Engineer: An arginine stands beside a hydrophobic stretch on our target, a rubrerythrin diiron-binding domain-containing protein from Methanosarcinaceae.

The target sequence is: MKDVLQEISEQLDKLDTLEEAIDVAIKLEEDGREYYLEKSGSMPNPAAREMYAFLAGEEKKHADMLRKFKNGDTSAAHVEHLFPDFTPSLTQEFSDKKLEEIGILLAALRFEYKSEYFYMELGKRATEPEQKEFFDRIAAAERGHYRLIDEMLQAATEFRMQT

The starting minibinder is: VERLKKASKPIAYRALKLALKAYKDYIIANIGKDLSEEEELERFLKFLDKFVEEELKKEKEKQ

Computed backbone of the complex, before any changes:
């Protein structure tokens, strides 16, 4: 049975040091931030724009935490994750714009799942308990992002008749 | 999309929920793929079309 997550594991196996892995993680977070900033500035749904802006801020926080970790500071792993409720009101039928948004949300869902998996793999490779805890906490935050996007997806796919 | 808009409201809602659940499983099974936003939507709509047909069949069998 082929492991469909083999690509991420193969990338991690090529890295010789924890510092190299952290540099990859920082790039992952910065790419995610750039993506979410673009969507926060361009999407028609106001609730989705607010969610993307929030997620961009979260990715920046993660990049900052990783830079501190790289310098030996794991204290930033204590991040409270109170996630706002972005669920939009369901007031309309399907449109081309709503379908386009579903595609974007699905791509974001895949990204957050990849991110969680990446940090779980880093945690498995950590040799110190404090390092493992740091990666496990970031992985949990990425799972929270997955759930936030999933909630928006469910709201976006709900159907109701307007009279 | 047009088939979904023409389905009854209960069928459309259930088909959407089933398609979303199935597509999330697809993401997990195919995590290594890089799909564009358009490709994600296109594949999701194929799942949706399948579930609309299945829900319509279930309604006929209840009658």
């Amino acid at each position: 049975m082929k492991d469909v997550l083999q690509e991420i594991s193969e990338q991690l196996d090529k890295l010789d040091t924890l510092e190299e892995a952290i540099d990859v993680a920082i790039k992952l977070e910065e790419d995610g931030r750039e993506y979410y900033l673009e969507k926060s500035g361009s999407m028609p749904n106001p609730a989705a724009r607010e969610m993307y802006a929030f997620l961009a801020g979260e990715e920046k926080k993660h990049a900052d935490m990783l830079r501190k970790f790289k310098n030996g500071d794991t204290s930033a792993a204590h991040v409270e994750h109170l996630f706002p409720d972005f669920t939009p009101s369901l007031t309309q039928e399907f449109s081309d714009k709503k379908l386009e948004e579903i595609g974007i949300l699905l791509a974001a869902l895949r990204f957050e799942y990849k991110s969680e998996y990446f940090y779980m793999e880093l945690g498995k490779r950590a040799t110190e308990p404090e390092q493992k805890e740091f990666f496990d906490r970031i992985a949990a935050a990425e799972r929270g992002h997955y759930r936030l996007i999933d909630e928006m997806l469910q709201a976006a796919t709900e159907f109701r008749m307007q009279t | 999309v047009e088939r979904l808009k023409k389905a009854s409201k209960p069928i459309a809602y259930r088909a959407l929920k089933l398609a979303l659940k199935a597509y999330k499983d697809y993401i997990i099974a195919n995590i290594g793929k890089d799909l564009s936003e358009e490709e994600e939507l296109e594949r999701f709509l194929k799942f949706l079309d399948k579930f609309v047909e299945e829900e319509l069949k279930k309604e006929k069998e209840k009658q």

Analyst: All structures and binding effects here are computed, not measured. That arginine is target Arg110, and the binder meets the site mainly through its second and third helices. Each trial mutates the template, meaning the best binder so far.

Engineer: What does E40Y do, in the third helix?

Analyst: Binder Glu40 forms a salt bridge with target Arg110 and touches Leu106 and Ala107. With tyrosine, predicted affinity rises, and E40Y enters the template. The binder shifts, and Tyr40 lies against Arg110. Some polar loop contacts disappear, while new contacts form with target Lys98, Leu99 and Phe159. An aromatic ring may suit the arginine's flat, charged end.

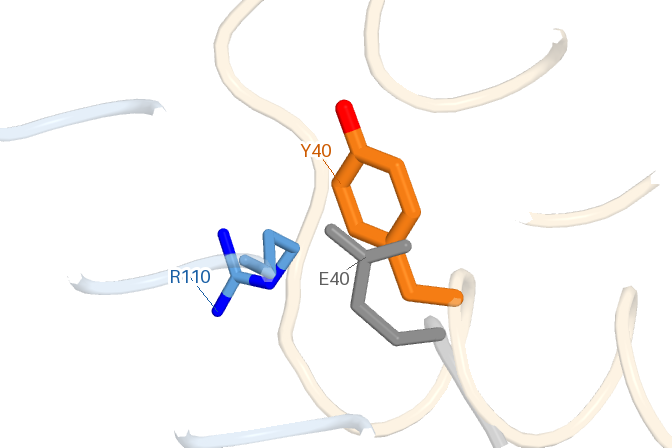
E40Y beside target Arg110, with the old binder overlaid on the new pose; the old side chain is gray, the new one orange and target residues blue. Each close-up shows one of several predicted models, with close polar atoms joined by dashes; the discussion ignores those that don't recur across predictions.

Engineer: And Y40R, at the same position?

Analyst: Tyr40 rests on target Arg110. The variant is predicted to bind far worse, with no reliable placement. Repulsion between the two arginines is a plausible cause.

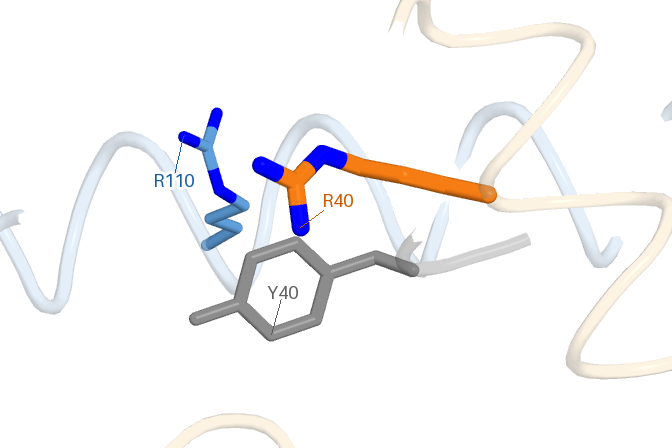
Y40R beside target Arg110.

Engineer: What about K17R, L20H, Y23G and K24H, along the second helix?

Analyst: Lys17 pairs with target Glu158, Leu20 touches Leu153, Tyr23 hydrogen-bonds to the Leu106 backbone, and Lys24 pairs with Asp150. Predicted affinity falls sharply, and the binding geometry is uncertain. Stripping nonpolar surface from this helix probably hurts, though no mutation is isolated.

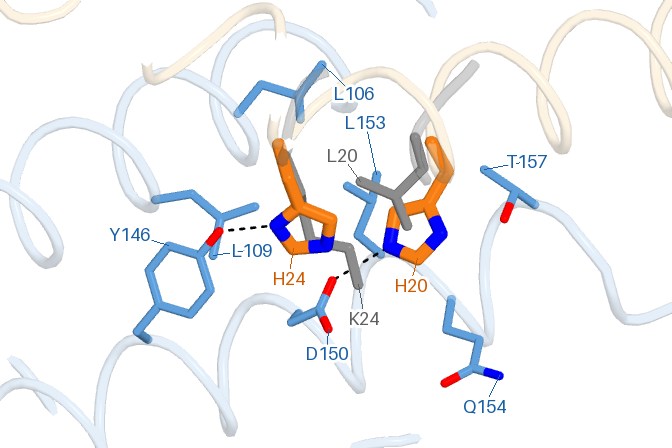
L20H and K24H near target Leu109, Asp150 and Leu153.

Engineer: How does I28K fare?

Analyst: Ile28, late in the second helix, leans on target Tyr113. Predicted affinity is about unchanged, so the template stays. Lys28 touches the same ring, suggesting that its hydrocarbon stem can stand in for isoleucine.

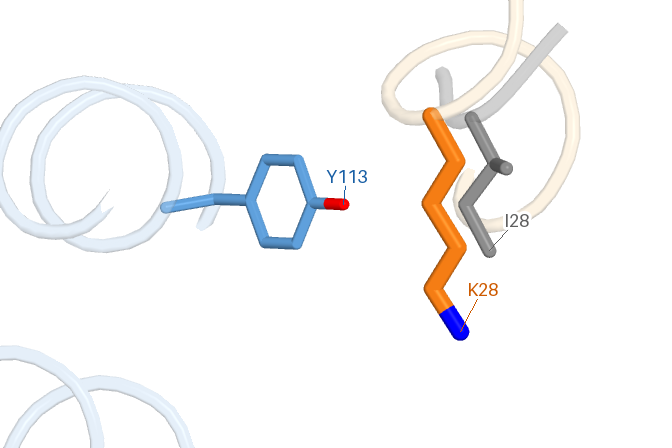
I28K beside target Tyr113.

Engineer: What comes of L20M with I31L?

Analyst: Leu20 meets target Leu153, while Ile31, in the loop after the second helix, meets target Tyr113, Lys114 and Tyr117. This is expected to be a much weaker binder. Both replacements keep those partners, although binder Lys17 loses its salt bridge. Side-chain shape may matter, but the contacts don't explain so large a drop.

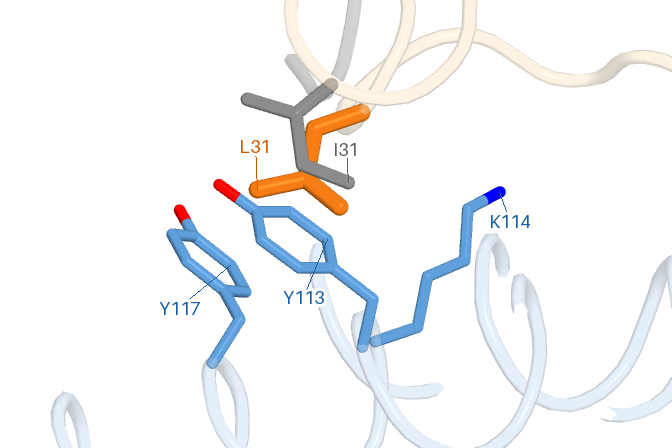
I31L among target Tyr113, Lys114 and Tyr117.

Engineer: And P10R, I27Y, L35M and F44V together?

Analyst: Pro10 touches target Phe159, Ile27 touches Arg110 and Tyr113, and loop residue Leu35 grazes Arg110. Phe44, in the third helix, covers target Ile102 and Leu106. The combination badly underperforms in silico, leaving no trustworthy pose. Tyrosine might crowd position 27, and valine might leave a gap at 44.

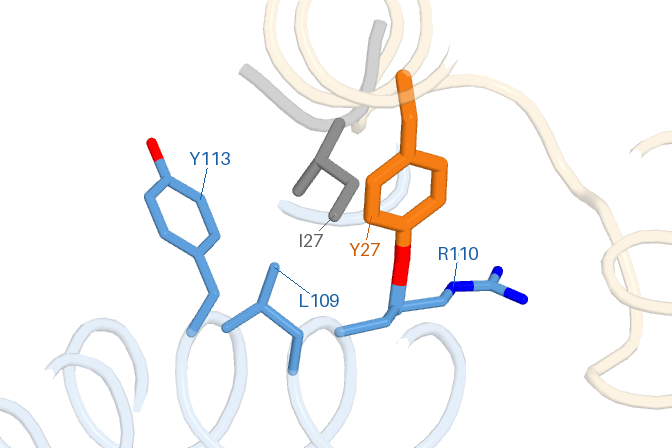
I27Y near target Leu109, Arg110 and Tyr113.

Engineer: What happens with L4A, I28L, I31E and F44M?

Analyst: Leu4, in the first helix, contacts target Phe94 and Leu99. Ile28 and Ile31 share target Tyr113, and Phe44 sits on Ile102 and Leu106. Predicted affinity falls steeply, and new contacts cannot be assigned. Weaker hydrophobic packing at both ends of the interface could be responsible.

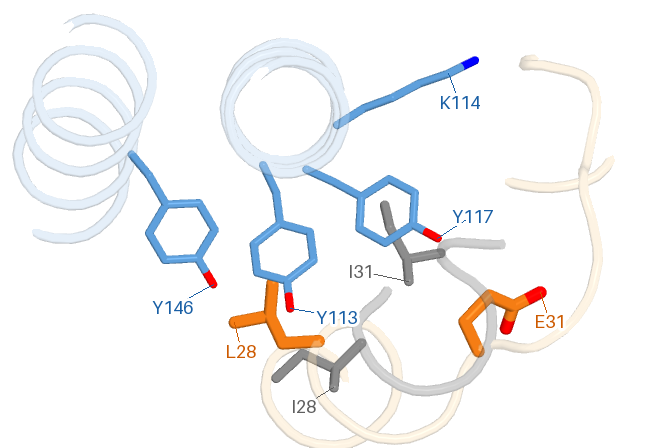
I31E and I28L, overlaid on the template's pose, near target Tyr113, Lys114 and Tyr117.

Engineer: How about K24R, E37R, Y40A and F44W?

Analyst: Lys24 pairs with target Asp150. In the third helix, Glu37 skims target Ala107 and Arg110, Tyr40 meets Arg110, and Phe44 meets Ile102 and Leu106. The variant is predicted to bind much worse and has no dependable pose. Removing a ring and adding positive charge near Arg110 may contribute, as may tryptophan's bulk.

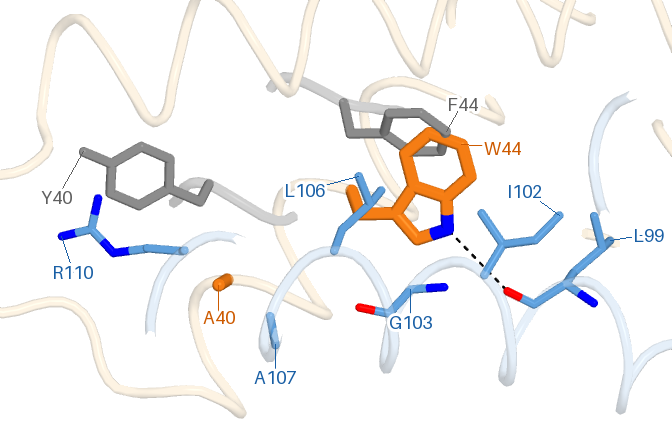
F44W and Y40A near target Ile102, Leu106 and Arg110.

Engineer: What of L4N, K9H, L20M and Y23R?

Analyst: The original residues all touch hydrophobic target side chains: Leu4 on Phe94 and Leu99, Lys9 on Phe159, Leu20 on Leu153, and Tyr23 on Leu106. A far weaker binder is expected, with its placement unresolved. Asparagine and arginine probably suit these oily surfaces poorly.

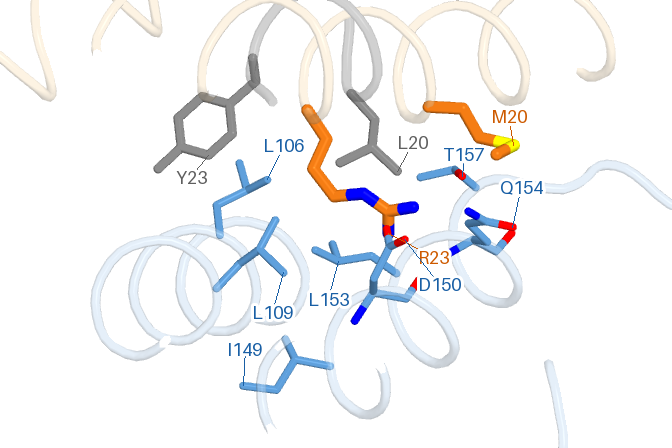
L20M and Y23R, overlaid on the template's pose, near target Leu106 and Leu153.

Engineer: And K9D, Y26F, Y40E and L56E?

Analyst: Lys9 contacts target Phe159 and Tyr40 contacts Arg110, while Tyr26 and Leu56 have no lasting target partner. Predicted affinity falls a long way, and no clear pose emerges. Undoing E40Y likely costs something, but the other mutations' shares are unknown.

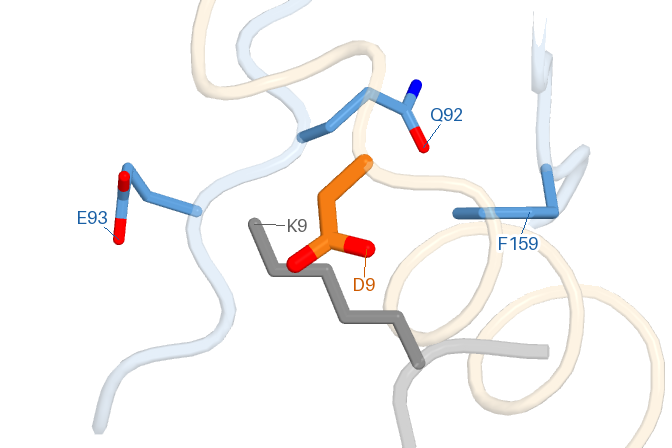
K9D, overlaid on the template's pose, near target Gln92, Glu93 and Phe159.

Engineer: What does the trial of P10K, I31G, Y40E and D49E show?

Analyst: Pro10 touches target Phe159, Ile31 the patch around Tyr113, and Tyr40 Arg110. Asp49 makes no consistent contact. This set underperforms in silico. In a shifted pose, Glu40 regains its salt bridge and the Gly31 backbone hydrogen-bonds to Arg110, but positions 10 and 31 lose their packing. The added polar contacts apparently fail to compensate.

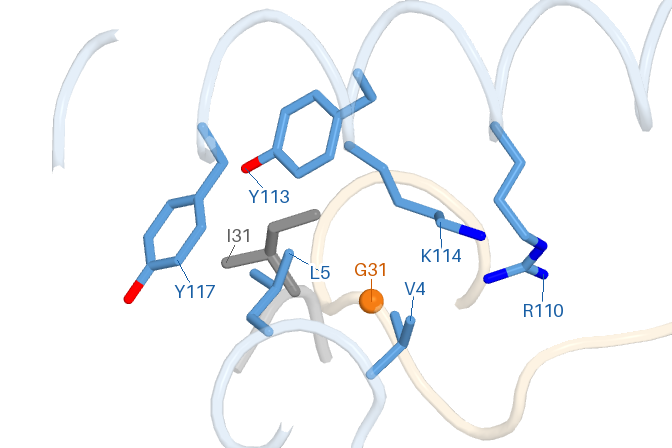
I31G near target Arg110, Tyr113, Lys114 and Tyr117.

Engineer: How do Y13G, L16V, Y23L and F44A fare?

Analyst: In the second helix, Tyr13 contacts target Phe94, Lys98, Thr157 and Phe159, and Leu16 contacts Phe94, Ile102 and Thr157. Tyr23 and Phe44 share target Leu106. The design is predicted to bind far worse and cannot be placed with confidence. Every side chain shrinks, probably leaving the interface underfilled.

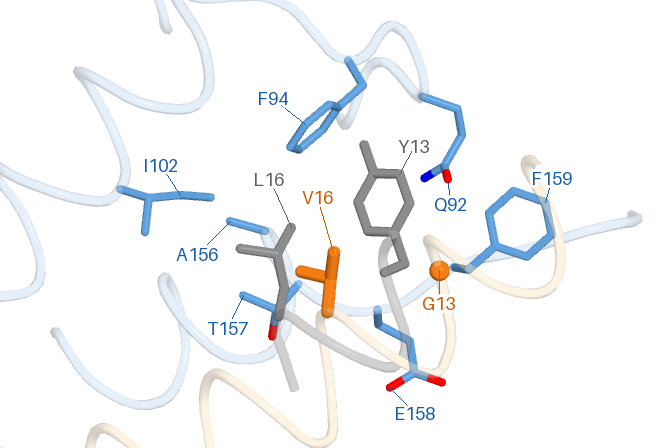
Y13G and L16V, overlaid on the template's pose, near target Phe94, Thr157 and Phe159.

Engineer: And L4F, Y13Q, E37Q and F44L?

Analyst: Leu4 and Tyr13 share target Phe94, Glu37 brushes Ala107 and Arg110, and Phe44 spans Ile102 and Leu106. Here predicted affinity falls greatly. The binder shifts, with Gln13 only grazing the target and Gln37 still peripheral. Phe4 keeps Phe94 but misses Leu99, and Leu44 keeps only Leu106. Thinner packing is the likely explanation.

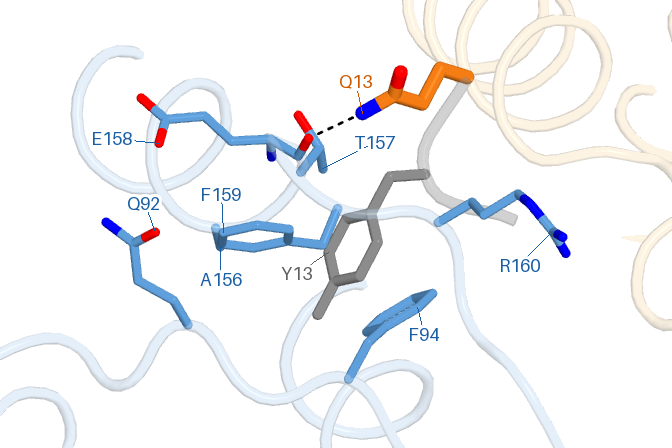
Y13Q near target Phe94, Glu158, Phe159 and Arg160.

Engineer: What about L16M, I28K, E37P and L48A?

Analyst: Leu16 touches target Phe94, Ile102 and Thr157, Ile28 touches Tyr113, and Glu37 brushes Ala107 and Arg110. Leu48 has no regular target partner. The variant outperforms the template in silico, so all four mutations carry forward. Met16 keeps Phe94 and Thr157, Lys28 keeps Tyr113, and Ala48 stays out of contact. Pro37 settles against target Ile104 and Ala107. Proline may suit both that nonpolar spot and the start of a helix, but its contribution isn't isolated.

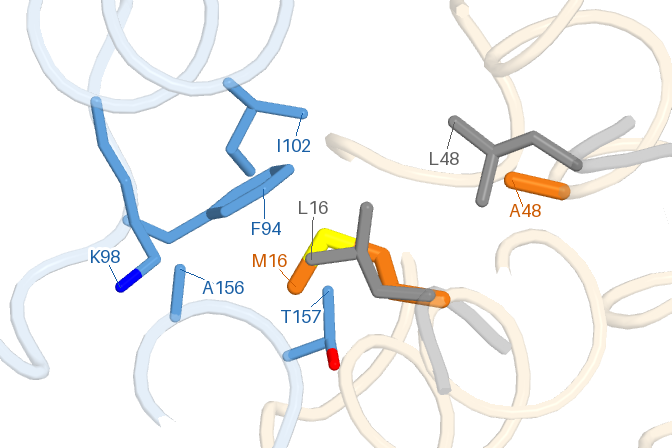
L16M and L48A with target Phe94, Ile102 and Thr157.

Engineer: What follows from Y23I, A29Y, I31E and L41V?

Analyst: Tyr23 now contacts target Leu106 and Leu109, Ala29 and Ile31 lie by the target's N-terminus, and Leu41 touches target Leu99 and Gly103. This is expected to be a weaker binder. Tyr29 reaches target Met1 and Asp3, and Glu31 meets Lys2, but Ile23 keeps only Leu106 and Val41 only Leu99. These shorter, beta-branched residues may pack less fully and favor helices less.

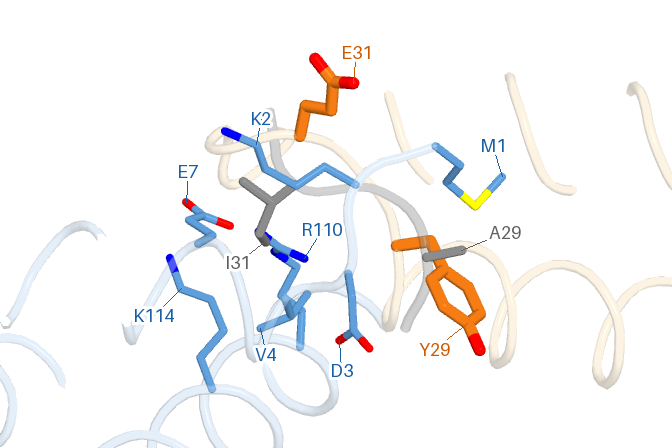
I31E and A29Y near target Met1, Lys2, Asp3 and Val4.

Engineer: And V1A, L4V, Y23G and A29L?

Analyst: Val1 grazes target Leu99, Leu4 touches Phe94, Tyr23 covers Leu106 and Leu109, and Ala29 skims Lys2 and Asp3. The set underperforms heavily in silico. The pose moves, and although Leu29 finds target Met1, Ala1 loses contact, and binder Val4 and Gly23 scarcely reach Leu99 and Leu106, respectively. Glycine plausibly leaves a hollow and loosens the helix.

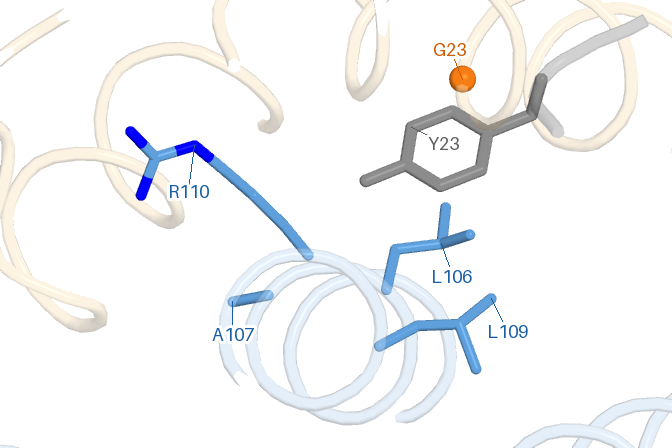
Y23G near target Leu106, Leu109 and Arg110.

Engineer: How does K17G with Y23M do?

Analyst: Lys17 now only brushes target Thr157 and Glu158, while Tyr23 touches Leu106 and Leu109 and bonds to the Leu106 backbone. The pair is predicted to bind better and joins the template. Met23 rests on Leu106 without that hydrogen bond, and Gly17 grazes Thr157. Binder Lys9 gains target Gln92, and Ala12 gains Phe94. Flexible methionine may let the helix seat differently, though either mutation could be responsible.

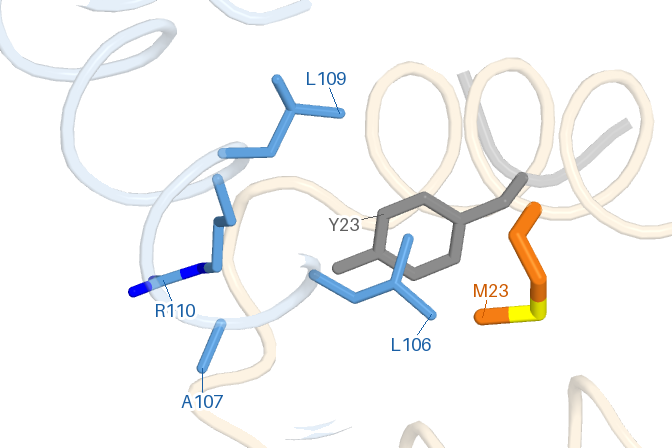
Y23M near target Leu106, Leu109 and Arg110.

Engineer: What does Y13K do?

Analyst: Tyr13 hydrogen-bonds to target Lys98 and the Thr91 backbone, and touches Phe94, Thr157, Glu158 and Phe159. Predicted affinity holds roughly level, and the template keeps tyrosine. Lys13 touches only Glu158. An acidic neighbor might offset the lost packing, but the contacts don't really explain the tolerance.

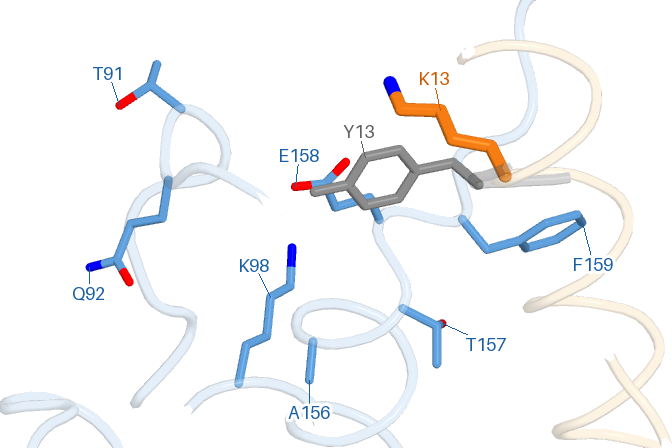
Y13K near target Thr91, Lys98, Glu158 and Phe159.

Engineer: Which design comes out best overall?

Analyst: The one carrying L16M, K17G, Y23M, I28K, E37P, E40Y and L48A. It is predicted to bind far better than the start, with a confidently modelled interface.

Its sequence is: VERLKKASKPIAYRAMGLALKAMKDYIKANIGKDLSPEEYLERFLKFADKFVEEELKKEKEKQ

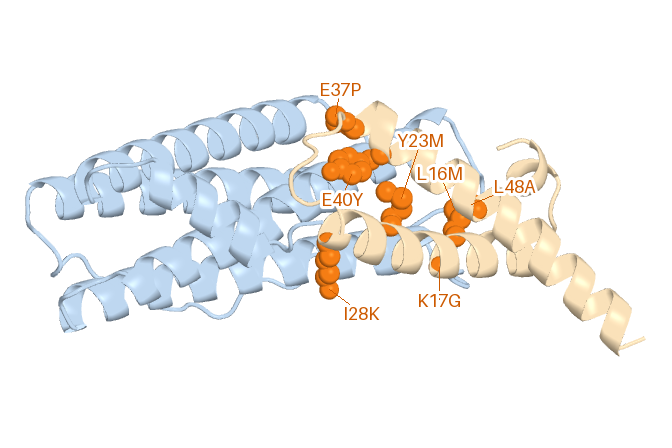
The final complex, with the target pale blue, the binder pale orange and side chains that differ from the start as orange spheres.

Engineer: So what does this target want from a binder?

Analyst: The predictions favor broad nonpolar packing with polar contacts around it. The clearest preference is at binder position 40, where tyrosine beats glutamate and arginine against target Arg110.

Other preferences are inferred from grouped mutations. The favored design has hydrophobic residues along the interface: Met16 on target Phe94, Leu20 on Leu153, Met23 and Ile27 on Leu106, and Ile31 on Tyr113. Its third helix adds Pro37 on target Ile104 and Ala107, Leu41 on Leu99, and Phe44 on Ile102 and Leu106. Binder Lys24 supplies a positive charge for target Asp150, and positions 13 and 28 each tolerate lysine.

The predictions argue against arginine at 40, glycine at 23, glutamate or glycine at 31, and shrinking several packing residues at once. They also counsel care with conservative swaps, since L20M with I31L sharply lowers predicted affinity while both positions keep their partners.